Engineer: The target is a cupin type-2 domain-containing protein from Deinococcus.

Target sequence: MNEKIDFSDLAAQAKDLYTNVLTTQTNNHSVRMSVFSGQYPWHHHPDSDETFICLQGVLTLEFRDQGPVVLTPGQAYTVPKGTSHRSHGSGRTVNLSIGVEGRATVMEE

Starting nanobody, numbered sequentially along the chain: QVQLQESGGGLVQAGGSLRLSCAASGTDVSILVMGWYRQAPGKEREFVATIYTDGATNYADSVKGRFTISRDNAKNTVYLQMNSLKPEDTAVYYCAVYAVGERTPSNGPAYWGQGTQVTVSS

Co-folded model of the target and the binder:
């Protein structure tokens, strides 16, 4: 028996400048939630796509040689595996990220 | 609504500097994600720089270290300082605003200025 997940409640409990938690899994994919503002560093995932879903604030996905993708609440974008990116949260930003459970993260800074 | 007016373009010799200005009206630049794009003849419009509401910035690799985006909230204006200019920087430069609570049909900016020509001679 699984429990219902309330992302608003989970986000409201976040106290740190950056919070990232596993919320649920489906098959071999995890659904993680981040709560933050400001910038998360450049990185890529060589072995998984990563789908971002903005729930609150303005989530901007930056890429090295193309313009950013700006997500407002209710919008999503999938970053292909191996693609260098970093995230910026304008104001208190809440997003979900979906990818292969245990995926590698290669920091580039 | 949001209106963007670029200025400061012109002809400059390679190695020179130029500062572009983007005066905004109908909104407050301090609450916007704004950027610069450029389009060379026969090419697609390409990303140059972005400035976020908290002052963080991002640059295309081709201009990193040479160009600086900045914002003056009192003048409601965004700037692009271009140093060490190369002939490859020759393009029409566009100021742009990303979604301000509005959905766009593409990943890119919601509003554009009219552009200002920058020509860099050898």
């Amino acid at each position: 028996m699984n429990e219902k997940i309330d992302f608003s409640d989970l986000a409201a409990q976040a106290k740190d400048l950056y919070t990232n938690v596993l919320t649920t899994q489906t098959n071999n994919h995890s659904v993680r939630m981040s709560v933050f503002s400001g910038q998360y560093p450049w990185h890529h995932h060589p072995d998984s796509d990563e789908t971002f879903i903005c729930l609150q604030g303005v989530l901007t996905l930056e890429f090295r040689d193309q313009g950013p993708v700006v997500l407002t609440p209710g919008q999503a974008y999938t970053v292909p595996k191996g693609t260098s990116h970093r995230s910026h949260g304008s104001g208190r930003t809440v997003n979900l990220s979906i990818g292969v459970e245990g995926r590698a993260t290669v920091m580039e800074e | 609504q949001v209106q963007l007016q670029e200025s400061g373009g012109g002809l400059v010799q390679a190695g020179g500097s130029l500062r572009l200005s983007c005066a905004a009206s109908g909104t407050d630049v301090s609450i916007l994600v704004m950027g610069w794009y450029r389009q060379a003849p026969g090419k697609e419009r390409e990303f140059v720089a972005t400035i976020y509401t908290d002052g963080a910035t991002n640059y295309a690799d081709s201009v990193k270290g040479r160009f600086t985006i900045s914002r003056d909230n009192a003048k409601n204006t965004v700037y692009l300082q271009m140093n060490s200019l190369k002939p490859e920087d020759t393009a029409v430069y566009y100021c742009a605003v990303y979604a301000v609570g509005e959905r766009t049909p593409s990943n890119g900016p919601a509003y554009w200025g009219q552009g200002t020509q920058v020509t860099v001679s050898s």

Analyst: The structures and the effect of every change are computed predictions, not measurements.

Engineer: The first mutant is V33→L, in the binder's CDR1, where valine only grazes target S90. What happens?

Analyst: It is predicted to bind better and becomes the template for further changes. Leucine lightly touches target T60, P68 and V70, while binder L32 gains contact with target V58, and binder T50 with P68. The longer side chain may help these surfaces settle together.

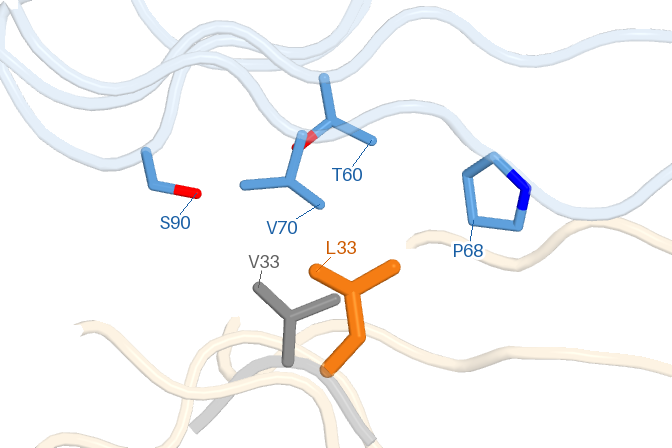
V33→L, with the old side chain gray, the new one orange, and target T60, P68, V70 and S90 blue. Here and below, any dashes link polar atoms that lie close in one sampled model; the text counts only contacts that most of the models share.

Engineer: What about S30→I/L32→N/Y52→H? S30 has no lasting contact, L32 rests against target V58, and Y52, in CDR2, meets target T60, E62 and H88, hydrogen-bonding to E62.

Analyst: Predicted binding is improved, and all three changes enter the template. H52 hydrogen-bonds to both E62 and H88. N32 brushes target V58 and S90, binder V100 picks up V58, and I30 stays off the target. Histidine's two ring nitrogens plausibly suit two polar partners, though this mutant cannot apportion credit.

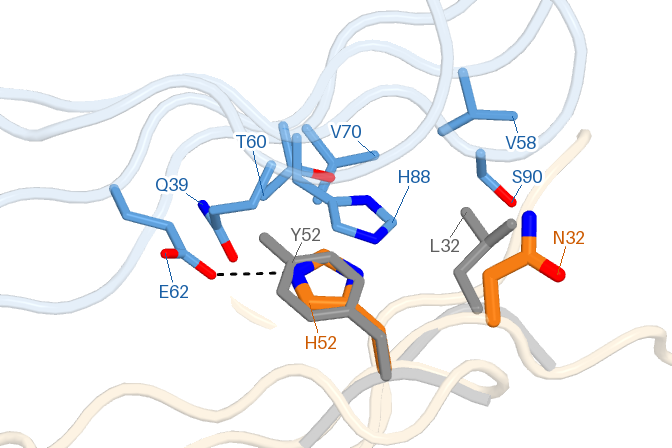
Y52→H and L32→N, with target V58, T60, E62, H88 and S90.

Engineer: And I30→S/H52→Y, reverting the noncontacting isoleucine and the histidine that bridges target E62 and H88?

Analyst: The calculation strongly disfavors it, so the template stands. Tyrosine bonds to E62 but not H88. Binder N58 loses its hydrogen bond to the target F63 backbone, and binder L33 and F47 lose contact with target P68 and D65, respectively. The larger ring may disturb the wider fit.

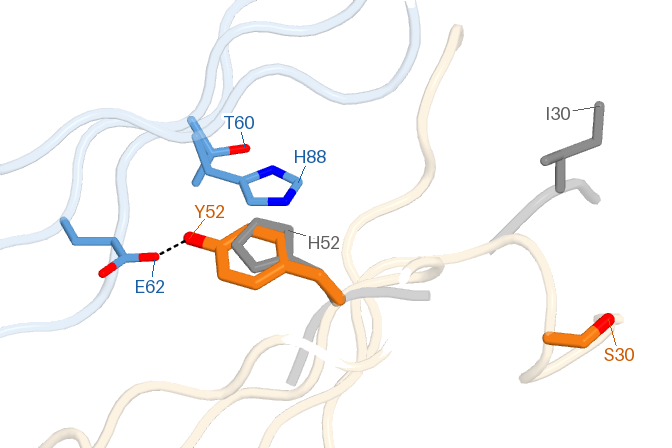
H52→Y and I30→S, with target T60, E62 and H88.

Engineer: How does L33→V fare alone? Leucine now lies against target P68.

Analyst: It is predicted to bind worse, so leucine stays. Valine contacts target V70 instead, and binder F47 also loses P68. Covering less of that nonpolar proline ring may explain the cost in this template.

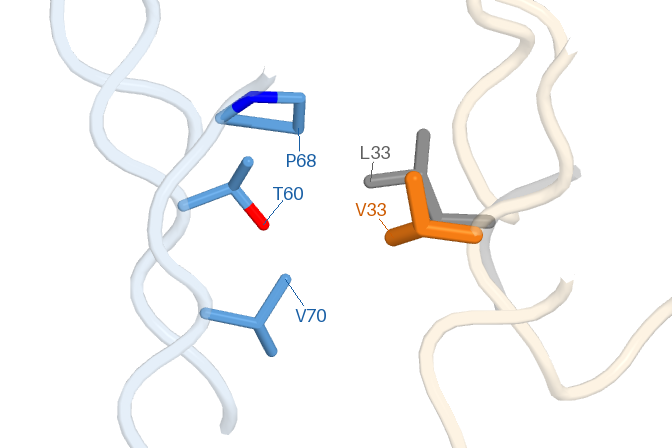
L33→V, with target T60, P68 and V70.

Engineer: What about E102→R/P105→S in CDR3? Neither old residue consistently touches the target.

Analyst: Predicted binding is essentially unchanged, and the template is kept. Neither new residue engages the target, though binder F47 loses target D65. Even a charge reversal seems tolerated here, probably because it lies outside the contact surface.

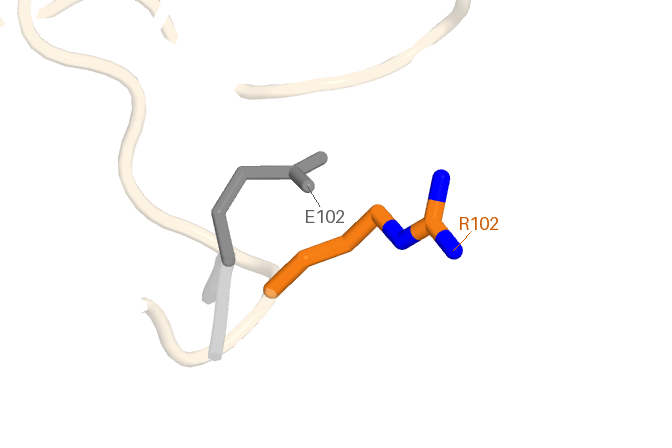
E102→R, with no target residue near enough to draw.

Engineer: Next is V29→F/L33→V/A110→G. Of the old residues, only L33 meets the target, at P68.

Analyst: The calculation rates it about level with the template, and it is not adopted. Valine skims target T60 and V70, binder F47 loses P68, and F29 and G110 make no stable contact. Since L33→V alone is disfavored, its companions may compensate indirectly.

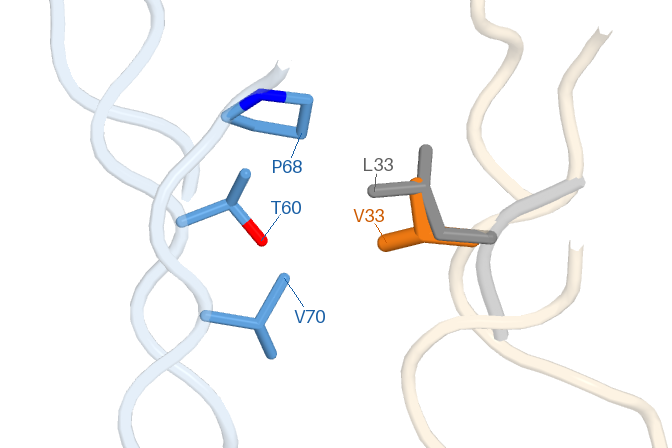
L33→V, beside target T60, P68 and V70.

Engineer: And D54→W/N107→Q? In CDR2, D54 rests against target H88 and hydrogen-bonds to it. In CDR3, N107 contacts target V69.

Analyst: Predicted binding is reduced, so both are dropped. Tryptophan still lies against H88 but makes no hydrogen bond, and Q107 leaves V69. Binder H52 shifts its packing from target T60 to E62, and binder F47 loses target D65 and P68. Either change could be responsible.

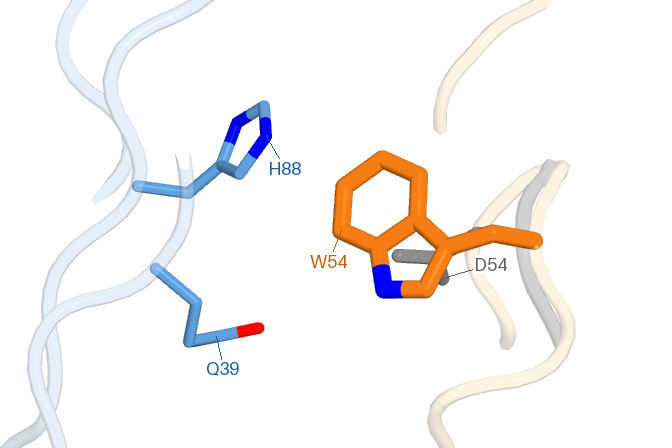
D54→W, with target Q39 and H88, and the old binder overlaid on the new pose.

Engineer: What if that aspartate, the partner of target H88, changes alone, as D54→Q?

Analyst: This mutant is predicted to bind far worse, and D54 stays. Glutamine scarcely contacts H88, and binder H52 also loses its bond to H88 while gaining packing against target E62. A short carboxylate probably organizes this polar cluster in a way neither glutamine nor tryptophan can.

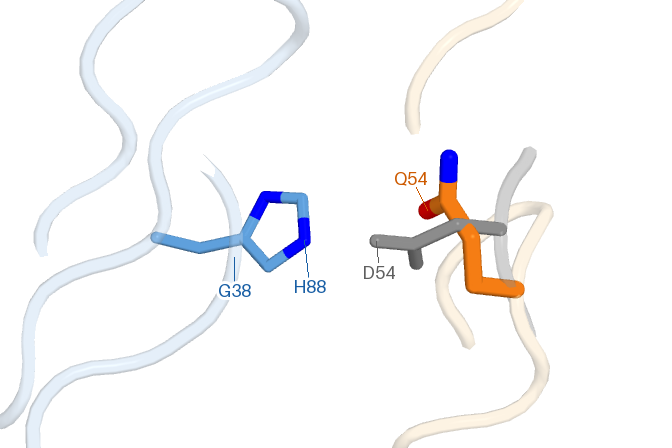
D54→Q, with target G38 and H88.

Engineer: How about N32→V/Y98→R? N32 grazes target V58 and S90, while Y98, in CDR3, covers target P68 and V70.

Analyst: It is heavily disfavored by the calculation and set aside. The binder cannot be placed reliably, so its new contacts are unknown. Replacing an aromatic ring with a charged group over a nonpolar patch is a plausible cause, but N32→V may contribute.

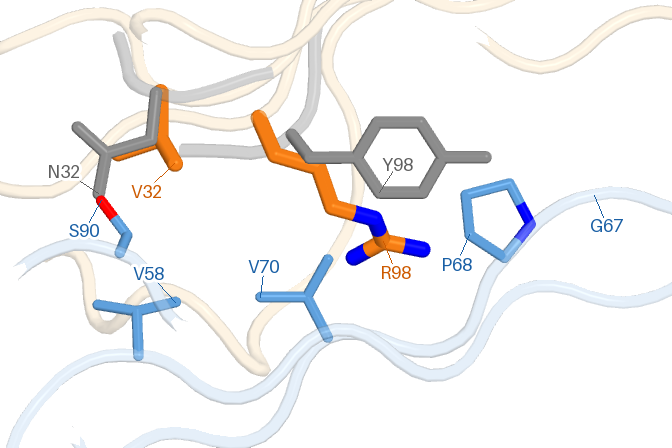
Y98→R and N32→V overlaid on the template's pose, with target V58, P68, V70 and S90.

Engineer: Next is N32→M/L33→F/T57→I/N58→Q. N32 brushes target V58 and S90, and L33 meets P68. In CDR2, T57 bonds through its backbone to target R86, while N58 touches target W42 and E62 and bonds to the F63 backbone.

Analyst: Predicted binding is greatly reduced, and nothing carries forward. No trustworthy arrangement of the complex emerges. All four side chains grow, so crowding is possible, but none can be singled out.

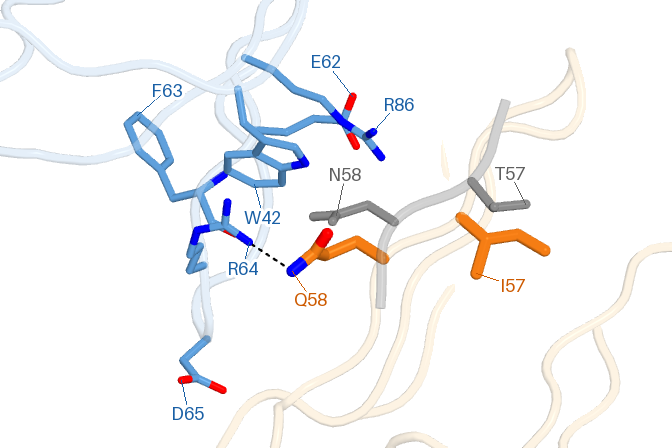
N58→Q and T57→I, with target W42, E62, F63 and R86.

Engineer: What does H52→Y do alone? Histidine contacts target T60 and bonds to E62 and H88.

Analyst: It is predicted to bind worse, so histidine remains. Tyrosine lies against T60 and E62 with neither hydrogen bond, supporting the value of histidine's polar bridge. The loss is larger when I30→S accompanies it, hinting that I30 helps in a way the contacts do not explain.

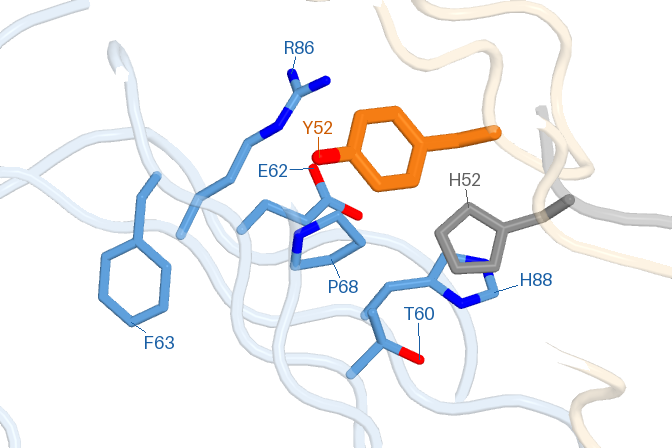
H52→Y, with target T60, E62 and H88 among its neighbors.

Engineer: And H52→N, at the same bridge between target E62 and H88?

Analyst: The calculation disfavors it, and the template holds. Asparagine bonds to E62 and touches H88, but loses the H88 bond and the contact with target T60. Binder V100 also leaves target V58. Polarity alone seems insufficient without histidine's reach and shape.

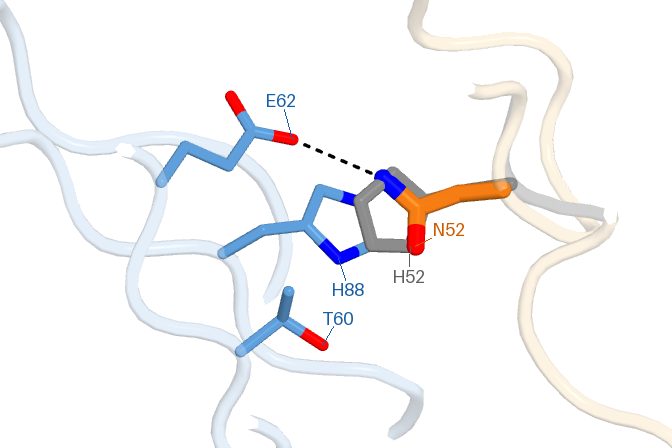
H52→N, with target T60, E62 and H88.

Engineer: What about V29→F/G108→A, in CDR1 and CDR3? Neither old residue has a persistent target contact.

Analyst: Predicted binding is improved, making this the new template. Neither replacement engages the target, and binder F47 loses target P68, so contacts do not explain the gain. An effect on loop shape or flexibility is possible.

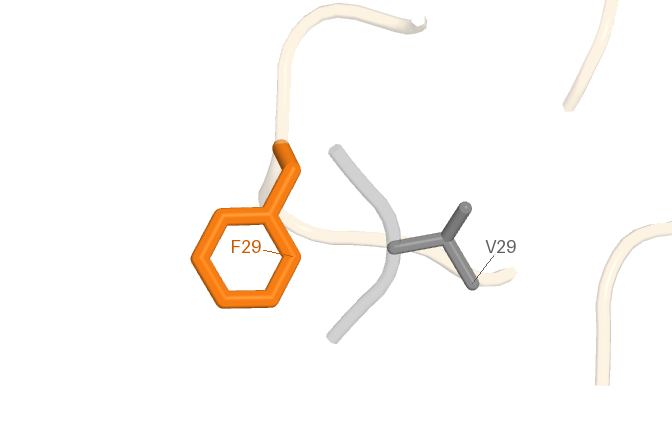
V29→F, with the old binder overlaid on the new pose and no target residue near enough to draw.

Engineer: Next is L33→V/N58→H/P105→S/A110→G. L33 touches target P68, and N58 meets target W42 and E62 and bonds to the F63 backbone. The other two have no regular partners.

Analyst: The calculation favors it, and all four enter the template. H58 keeps asparagine's contacts, V33 meets target V70, and S105 and G110 remain unengaged. Binder N32 trades a bond to target S90 for packing against V58. Binder F47 loses target D65, and binder K64 is no longer near target R64. Less repulsion between those positive charges, or histidine's ring against W42, might help, but no change is isolated.

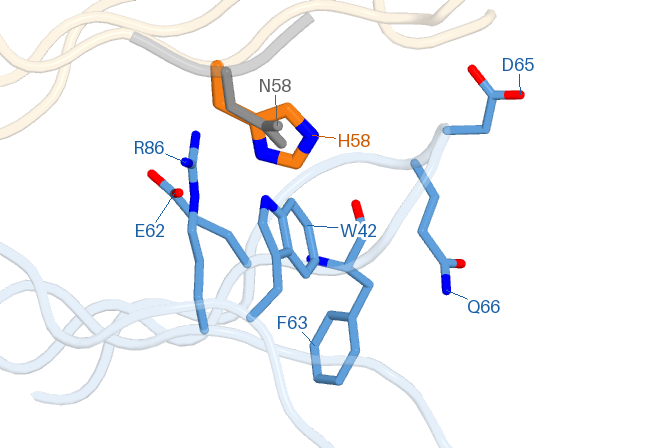
N58→H, with target W42, E62, F63 and R86.

Engineer: And V33→D/Y98→S/N107→I? On the target, these residues contact V70, the P68 and V70 pair, and V69, respectively.

Analyst: It is predicted to bind much worse and is discarded. Its placement is too uncertain to assign contacts. Adding a charge beside this nonpolar stretch while removing its aromatic cover is a likely problem, though individual costs are unknown.

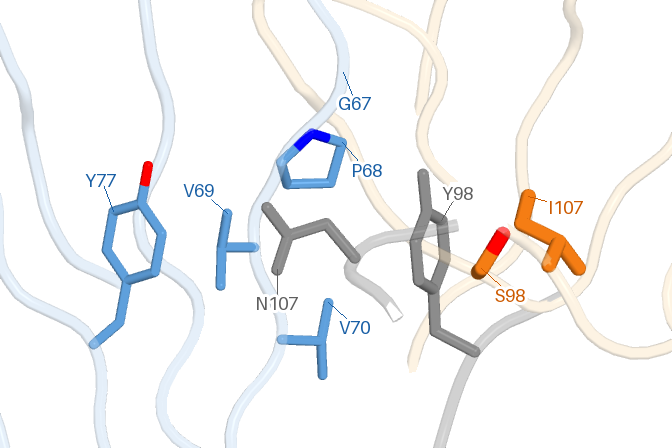
Y98→S and N107→I overlaid on the template's pose, with target P68, V69 and V70.

Engineer: What about M34→I/H58→N? M34 has no stable target contact, while H58 lies against target W42 and E62 and bonds to the F63 backbone.

Analyst: Predicted binding is sharply reduced, so the template stays. N58 retains E62 and the backbone bond but lacks W42. Binder F47 regains target D65, and binder K64 again approaches target R64. Lost packing and renewed repulsion may matter, although asparagine reaches W42 in earlier templates, and M34→I could alter the binder's core.

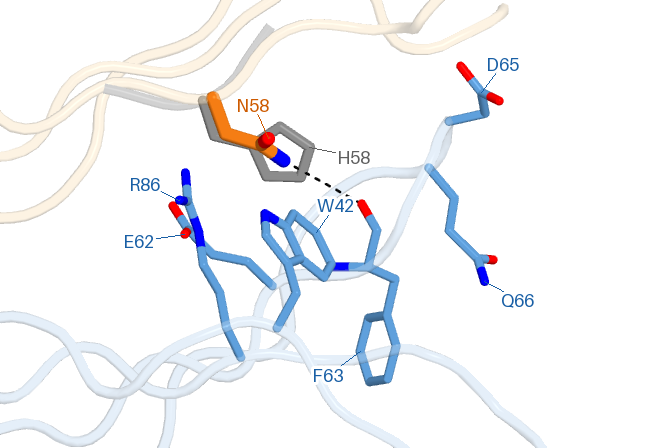
H58→N, with target W42, E62, F63 and R86.

Engineer: And H52→A/E102→D? H52 contacts target T60 and bridges E62 and H88, while E102 now grazes target Q75.

Analyst: This mutant is predicted to bind worse and is not kept. Alanine only brushes target H88 and S90, and D102 has no lasting contact. Binder A56 takes over packing against H88 from D54. Losing histidine's hydrogen bonds is the likelier cause, consistent with the other replacements there.

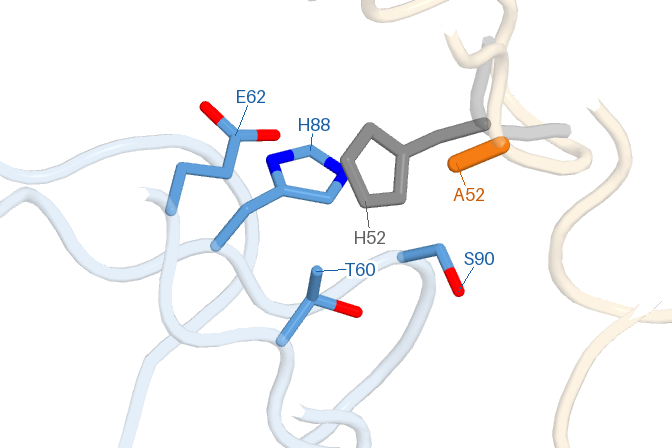
H52→A, with target T60, E62, H88 and S90.

Engineer: Which design comes out best overall?

Analyst: The template carrying V29→F/S30→I/L32→N/Y52→H/N58→H/P105→S/G108→A/A110→G, with position 33 back at valine. It is predicted to bind far better than the start, with a confidently modelled interface.

Final sequence: QVQLQESGGGLVQAGGSLRLSCAASGTDFIINVMGWYRQAPGKEREFVATIHTDGATHYADSVKGRFTISRDNAKNTVYLQMNSLKPEDTAVYYCAVYAVGERTSSNAPGYWGQGTQVTVSS

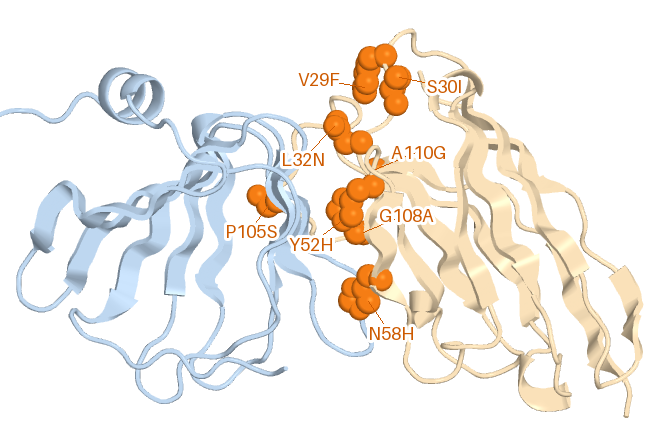
The final complex, with the target pale blue, the binder pale orange, and side chains that differ from the start as orange spheres.

Engineer: What does this target want from a binder?

Analyst: The predictions favor a precise polar fit in CDR2: histidine at 52 to bridge target E62 and H88, and aspartate at 54 as another partner for H88. Position 58 bonds to the target F63 backbone and lies against W42, with histidine apparently preferred, though that evidence comes from combined changes. The backbones of binder T57 and D61 add bonds to target R86 and D65.

They also favor keeping the target stretch from Q66 to V70 covered, with aromatic F47 and Y98, supported by T50, N107 and an aliphatic residue at 33. Leucine does better there as a single change, but valine works in combination. Loop positions without contacts, such as 29, 30 and 108, may help indirectly.

The predictions argue against tyrosine or smaller side chains at 52, giving up the carboxylate at 54, and combinations that put charge beside target P68 and V70 or enlarge several contact residues at once.